Swaps in a minibinder against an Alteromonas AAA family ATPase

Target, the ATPase or possibly one domain of it: MTKRITVLVGPPCSGKSSYLKDFESDFVISSDRIVEILCRQHMLEYHEYFLLPKLHKIRIAHDKIFYKLVQHSKRFQHIVWDLTNLTQESRARIFVHYPGASFTAIQFDTPCGKNEVLKRELLQRNLERSRAQGKYIEESIIKSMVDKYERVNEDEGFSEILKLKVINIANK

Starting binder, 65 residues: MIKAKNLTIEELKELSKELETVEYIFILYEVIDTTDDPEVKKYAKKKGKKELKNLENEPDYVKNV

Structure prediction before any mutation:
């Protein structure tokens, strides 16, 4: 059977975790879980990870673990890429890992309005998530992610694109 | 399969023989988060730190892709 890859697309606090709560799949690659584990290993607060420079050894360790998870995932039939996946370039790299697979994008909080509206909404959700889960992200980092957010284009190679708007429900 | 919270030390030892290192690390951290048994938690913390450190110390040029 054709392998299925579901690619979540959206900045932090866009509703990806709530969507996955009841979503059926065989394996989930979660960058956020790697971050949590590395923070414990290195005695970092969650928000401090995102302040580390790109070439910091902890960031490199994340990429090593992520690569191993990607290779491990290839034994499954339905894989979820639970990352931000904000740019066309980053999404294109996913296709290389699974030749012949069927790819579905789930795009959260489509940037169809002004970026400032989305920024405001995510900053509010970030504060709520921090209170509920302790997973705060610096505001400048969220704003930068919104600025980088490229909507999924039909020409990228996805066989299906689902666009979701997160309604105001208790953050999960 | 047994939920992570109910895994014993002996079951964790058997899983280490069957699972790839990255998968085993993730199970160890799930056990740390969910177990009510302080001895299992202590074991999983010690083992998780060791396995993660070994993985972090792998050479940067070991990529096959």
């Amino acid at each position: 059977m054709t392998k299925r890859i579901t690619v979540l697309v959206g900045p932090p606090c866009s509703g990806k975790s709530s969507y996955l709560k009841d979503f059926e799949s065989d394996f989930v690659i979660s960058s956020d879980r790697i971050v949590e584990i590395l923070c414990r290993q290195h005695m970092l607060e969650y928000h401090e990870y995102f302040l580390l420079p790109k070439l910091h050894k902890i960031r490199i360790a994340h990429d090593k673990i992520f690569y191993k998870l990607v290779q491990h995932s290839k034994r499954f039939q339905h894989i979820v890429w639970d990352l931000t996946n904000l740019t066309q370039e980053s999404r294109a790299r996913i296709f290389v890992h699974y030749p012949g697979a069927s790819f579905t994008a789930i795009q959260f909080d489509t940037p169809c309005g002004k970026n400032e509206v989305l920024k405001r909404e995510l900053l509010q959700r970030n504060l709520e998530r921090s209170r509920a889960q302790g997973k705060y992200i610096e505001e400048s980092i969220i704003k930068s992610m919104v600025d980088k957010y490229e909507r999924v284009n039909e020409d990228e190679g996805f066989s299906e694109i689902l666009k979701l708007k997160v309604i105001n429900i208790a953050n999960k | 399969m047994i939920k992570a919270k109910n895994l014993t030390i002996e079951e964790l030892k058997e899983l280490s023989k069957e699972l790839e290192t990255v998968e085993y690390i993730f199970i160890l951290y799930e056990v740390i988060d969910t177990t009510d048994d302080p001895e299992v938690k202590k074991y999983a913390k010690k083992k998780g730190k060791k396995e993660l450190k070994n993985l972090e110390n792998e050479p940067d040029y070991v990529k096959n892709v």

The site was mostly helical. The target's hydrophobic Ile34, Ile37, Leu38, Ile65 and Leu69 lay among basic residues (Arg33, Arg40, Lys64, Lys68, Arg75) and polar ones (Gln41, His42, His72). The binder met them with its third and fourth helices and the neighbouring loops. All structures and changes in binding described here were computed, not measured. Each trial was built on and compared with the template, the best design up to that point.

1. Phe26 to Met and Leu52 to Val together ranked better than the starting binder. In the binder's third helix, Phe26 had rested against the target's Arg33, Ile37, Ile65 and Leu69, and Met kept all but Ile65. In the fourth helix, Val52 kept target Gln41 but gave up Leu38. Flexible Met may have fitted the hydrophobic patch more easily than a ring, but the contacts did not explain the gain, and neither swap was isolated. Both entered the template.

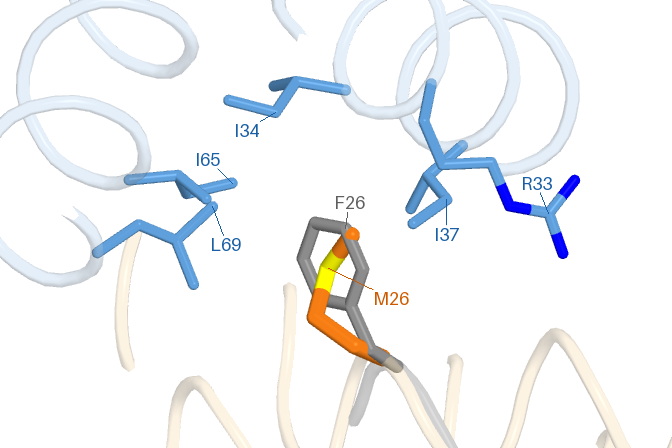
Phe26 to Met, with the old side chain in gray, the new in orange, and target Arg33, Ile34, Ile37, Ile65 and Leu69 in blue. These views use one predicted model apiece and draw its polar contacts as dashes; the description keeps to bonds found in a majority of the models.

2. Met26 to Tyr with Glu30 to Asp was a large predicted loss. Tyr26 added target Ile34 to the partners of Met, and Asp30, a helical turn away, formed a salt bridge with target Arg33, which Glu30 had only grazed in the template. Added contacts thus did not make a better design, perhaps because the rigid ring fitted poorly. The template was kept.

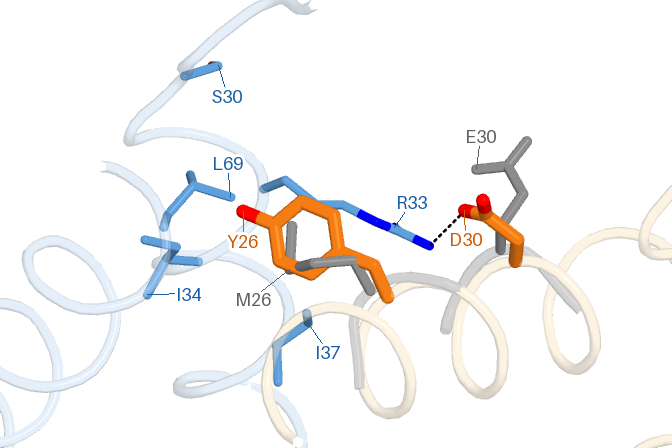
Met26 to Tyr and Glu30 to Asp, with target Arg33, Ile34, Ile37 and Leu69.

3. Glu30 to Leu and Glu58 to Arg ranked far worse and were dropped. Glu58, in the loop after the fourth helix, had made a backbone hydrogen bond with target Lys64 and a salt bridge with Lys68. The variant could not be placed reliably on the target, so its contacts were unknown. Removing acids and adding Arg beside a basic surface plausibly caused repulsion.

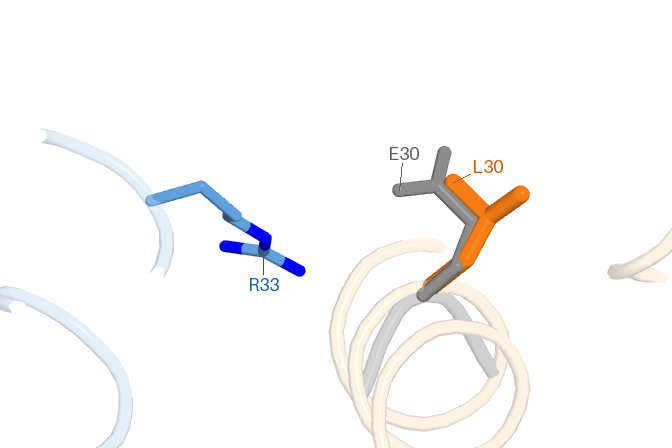
Glu30 to Leu near target Arg33, with the variant overlaid on the template's pose.

4. With Ile32 to Leu and Glu56 to Leu, the binder was predicted to bind much more weakly. Leu32 made fuller contact with target Arg40 than Ile had, and binder Glu20 and Val22 settled against His72. In the fourth helix, Leu56 gained packing with target Lys64 and Ile65 but lost the hydrogen bond from Glu56 to His42. The new packing probably could not repay the lost bond and charge. Neither swap was kept.

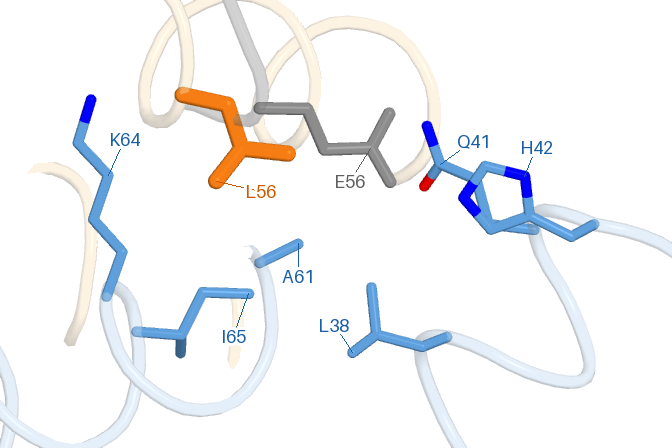
Glu56 to Leu among target His42, Ala61, Lys64 and Ile65.

5. Val22 to Gln, paired with Met26 to Phe, was predicted to be very damaging. Gln22, in the third helix, stayed against target Lys68 and Leu69 and added a hydrogen bond to the Lys68 backbone. Phe26 reached target Ile34 and binder Tyr61 met Tyr67, but binder Glu20 lost its hydrogen bond to His72. The cost may have come from an amide beside hydrophobic Leu69, the returning ring, or both. The template stood.

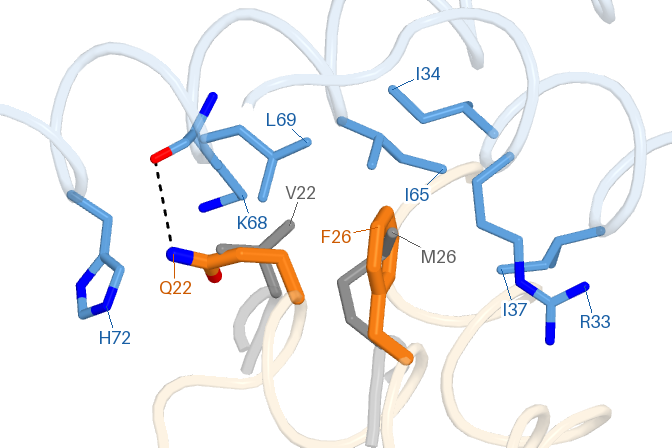
Val22 to Gln and Met26 to Phe, facing target Ile34, Ile37, Lys68, Leu69 and His72.

6. Glu23 to Lys and Tyr29 to Phe, both in the third helix, ranked worse and were discarded. Lys23 still lay against target His72 but lacked the hydrogen bond of Glu. Phe29 matched Tyr, touching target Ile37 and Arg40 and keeping the backbone hydrogen bond with Arg33. That pointed toward the charge reversal at 23, although the missing hydroxyl could also have mattered.

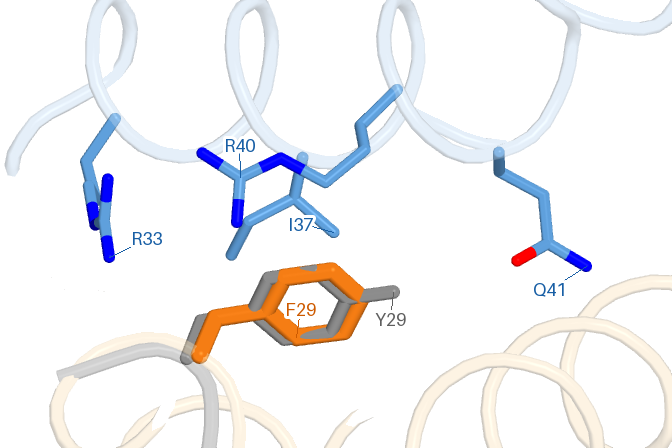
Tyr29 to Phe beside target Arg33, Ile37, Arg40 and Gln41.

7. Glu56 to Gln with Pro59 to Gln gave a large predicted loss. Gln56 preserved the contacts of Glu, including the hydrogen bond to target His42, and loop position 59 only brushed Lys64 before and after. The contacts offered no explanation. The charge at 56 may have mattered near Lys64, or Pro may have held the loop in shape. The template was unchanged.

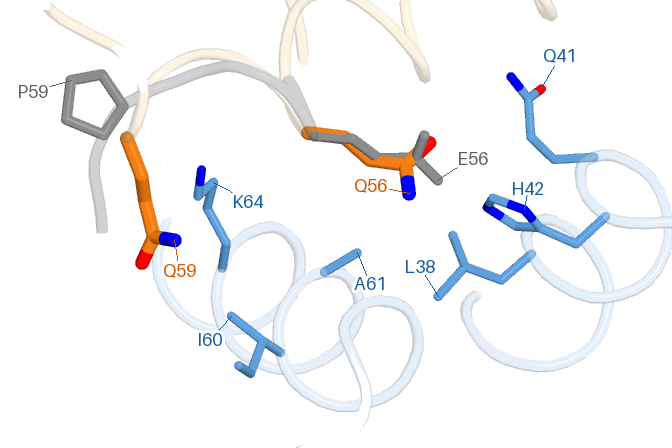
Glu56 to Gln and Pro59 to Gln, with target His42, Ala61 and Lys64.

8. Glu20 to Met and Glu58 to Met ranked far worse. Glu20, in the loop before the third helix, had held a hydrogen bond to target His72 and a salt bridge to Arg75, whereas Met20 found no lasting partner. Met58 kept the backbone bond with target Lys64 but lost the Lys68 salt bridge. Weaker charge pairing was a likely cause, though the share of each swap was unknown. Both were dropped.

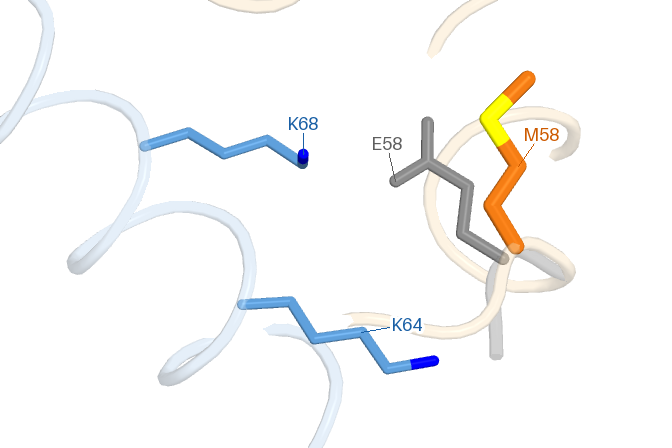
Glu58 to Met next to target Lys64 and Lys68.

9. Tyr29 to Met plus Lys53 to Glu was predicted to be harmful. Met29 retained the contacts with target Arg33, Ile37 and Arg40, and binder Ile25 newly met Ile37. Position 53, in the fourth helix, remained at the edge of target Gln41. Nothing here accounted for the loss, though the broad Tyr ring may have covered this surface better. The template stayed.

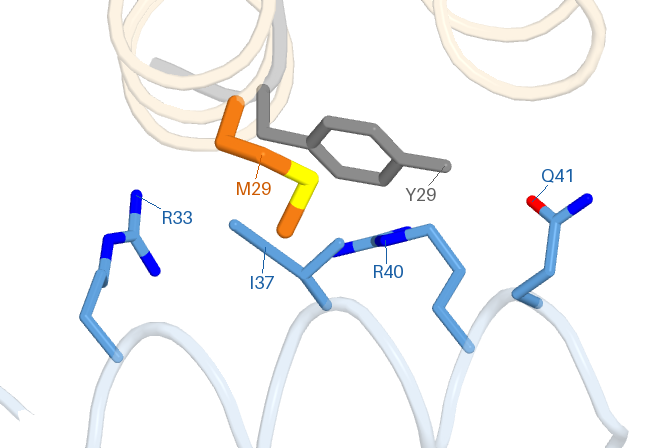
Tyr29 to Met beside target Arg33, Ile37, Arg40 and Gln41.

10. Glu20 to Thr and Leu55 to His were together predicted to weaken binding greatly. In the template, Glu20 engaged target His72 and Arg75, while Leu55 in the fourth helix leaned on Lys68. No dependable bound arrangement emerged for the variant, and it was set aside. Losing an acid, or placing a polar ring against the lysine's hydrocarbon stem, might have been responsible.

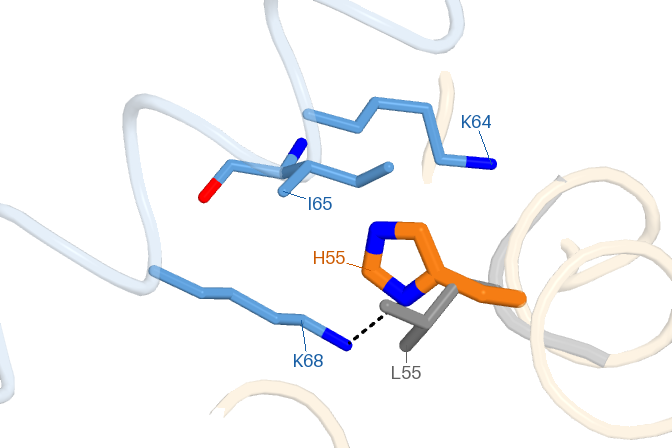
Leu55 to His with target Lys64, Ile65 and Lys68.

11. Lys53 to Leu with Glu56 to Leu ranked far worse and was not kept. Position 53 still hardly reached target Gln41. As in trial 4, Leu56 traded the His42 hydrogen bond for hydrophobic contact, and binder Glu20 and Val22 met target His72. Binder Met26 also left Arg33. Every replacement of Glu56 had now accompanied a large loss, each with a different partner swap, which suggested that its carboxylate mattered.

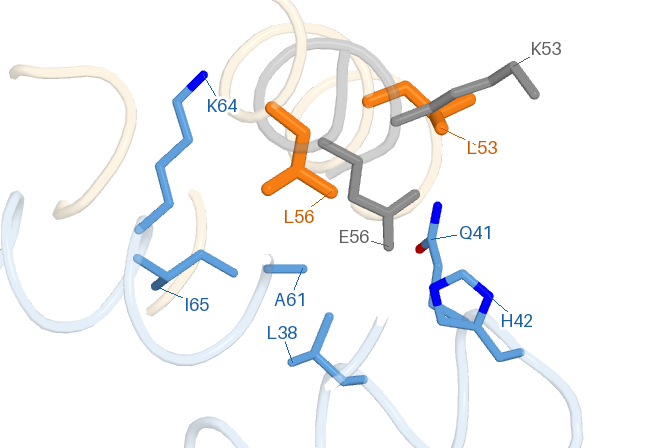
Lys53 to Leu and Glu56 to Leu, with target Gln41, His42, Ala61, Lys64 and Ile65.

12. With Ser16 to Gly and Glu23 to His, the binder was predicted to bind more tightly. His23 kept both the packing and the hydrogen bond with target His72, and also reached Phe27 on a target strand. Binder Glu20 gained packing with His72, while Met26 lost Arg33. Position 16, in the second helix, had no stable partner either way. A ring able to hydrogen bond was therefore the likelier source of the gain, though it was not tested alone. Both swaps joined the template.

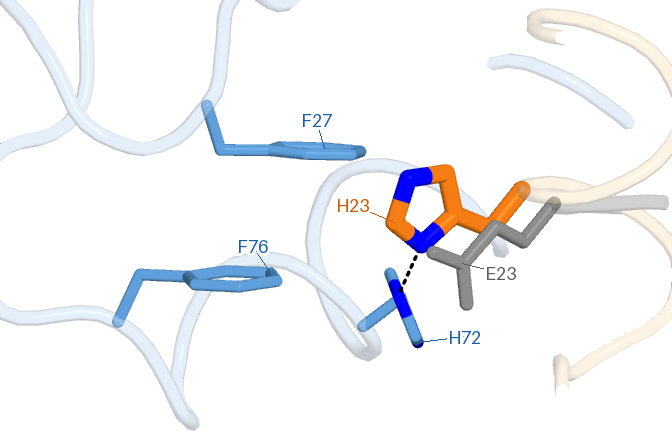
Glu23 to His among target Phe27, His72 and Phe76.

13. Leu55 to Val and Val62 to Tyr were predicted to be tolerated, ranking about level with the new template. Val55 touched target Lys68 as Leu had, suggesting that a smaller aliphatic group sufficed. Tyr62, in the terminal loop, gained target Tyr67, and binder Val22 gained Ile65. These contacts brought no net benefit, and the swaps were not adopted.

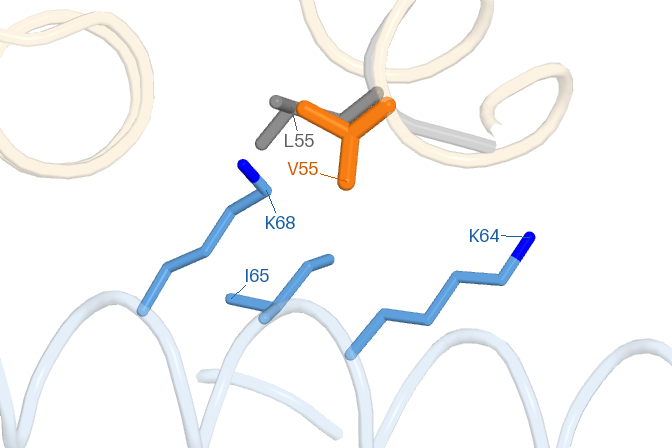
Leu55 to Val with target Lys64, Ile65 and Lys68.

14. Lys47 to Glu with Val62 to Tyr left the ranking essentially unchanged. Neither position 47, in the fourth helix, nor position 62 engaged the target consistently before or after. The contact of Tyr62 with target Tyr67 did not recur, so it was probably marginal. The template was retained.

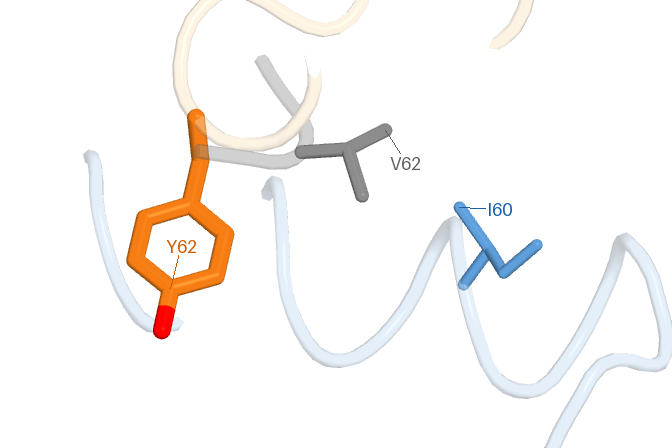
Val62 to Tyr, shown with target Ile60.

15. Leu55 to Trp and Glu58 to Gln made a predicted loss. Trp55 lay against target Lys64 and Ile65 instead of Lys68. Gln58 held neither of the contacts of Glu, and binder Glu56 lost its backbone hydrogen bond with Lys64. The bulky indole may have displaced this end of the helix and its loop. Neither swap was carried forward.

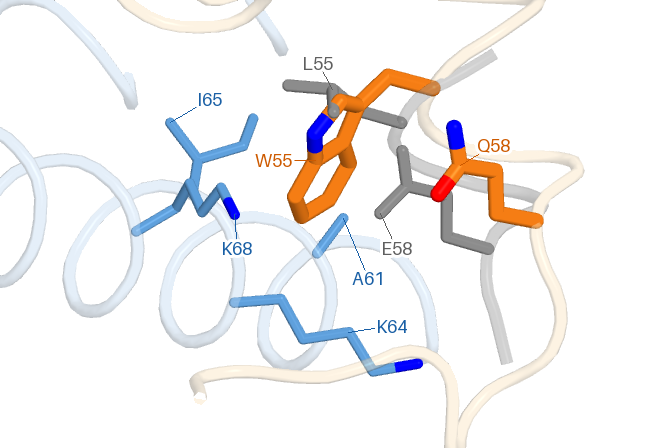
Leu55 to Trp and Glu58 to Gln, with target Ala61, Lys64, Ile65 and Lys68.

16. Glu58 to Gln with Tyr61 to Leu was predicted to be harmless but no improvement, so the template remained. Gln58 lost the salt bridge to target Lys68 yet kept the backbone bond with Lys64. Loop position 61 had no regular partner in either form, and binder Met26 regained Arg33. The salt bridge thus appeared dispensable here, which cast suspicion on Trp55 in trial 15 and, less directly, on Met20 in trial 8.

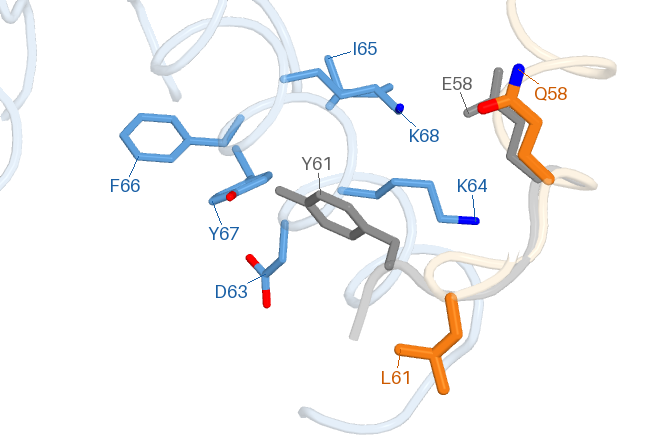
Glu58 to Gln and Tyr61 to Leu, with target Lys64, Tyr67 and Lys68.

17. Leu55 to Lys and Glu58 to Lys ranked far worse and were rejected. Both original residues had engaged target Lys68, and the variant had no trustworthy placement. As in trial 3, positive charge directed at target Lys64 and Lys68 was probably repelled.

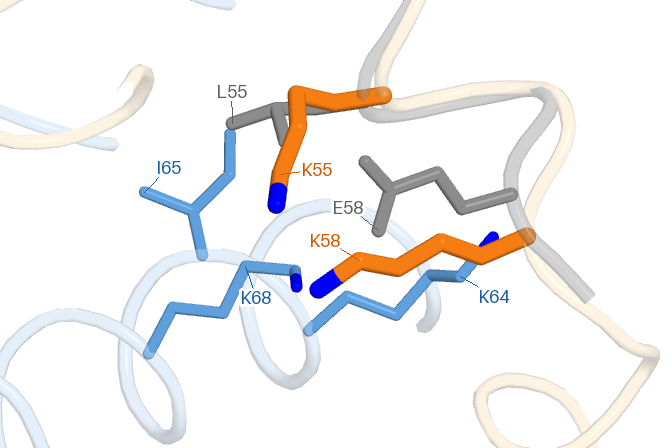
Leu55 to Lys and Glu58 to Lys, overlaid on the template's pose, with target Lys64, Ile65 and Lys68.

The best design came from trial 12 and carried Ser16 to Gly, Glu23 to His, Phe26 to Met and Leu52 to Val. It ranked far better than the start, and its interface was predicted with confidence.

Final binder: MIKAKNLTIEELKELGKELETVHYIMILYEVIDTTDDPEVKKYAKKKGKKEVKNLENEPDYVKNV

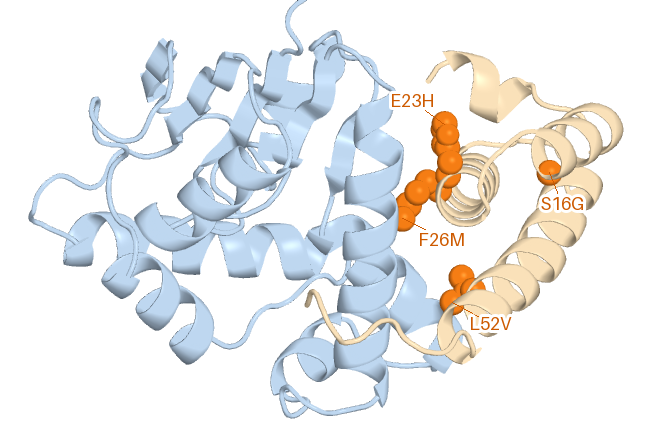
The final complex, with the target in pale blue, the binder in pale orange and side chains that differ from the start as orange spheres.

The predictions favored moderately sized hydrophobic side chains bordered by acids, although paired swaps left each single preference an inference. On the binder's third helix, that meant Val22 against target Lys68 and Leu69, His23 against Phe27 and His72, Met26 against Ile37 and Leu69, and Tyr29 against Ile37 and Arg40. Binder Asp33, never varied, paired with target Arg33 and Arg40. On the fourth helix, they favored Val52 by target Gln41, Leu or Val at 55 by Lys68 and, most consistently, Glu56 by His42. In the binder's loops, Glu20 seemed worth keeping, and 58 accepted Glu or Gln. They disfavored variants with aromatic rings at 26, neutral residues at 20 or 56, Gln at 22, bulky or polar groups at 55, and positive charge at 23, 55 or 58.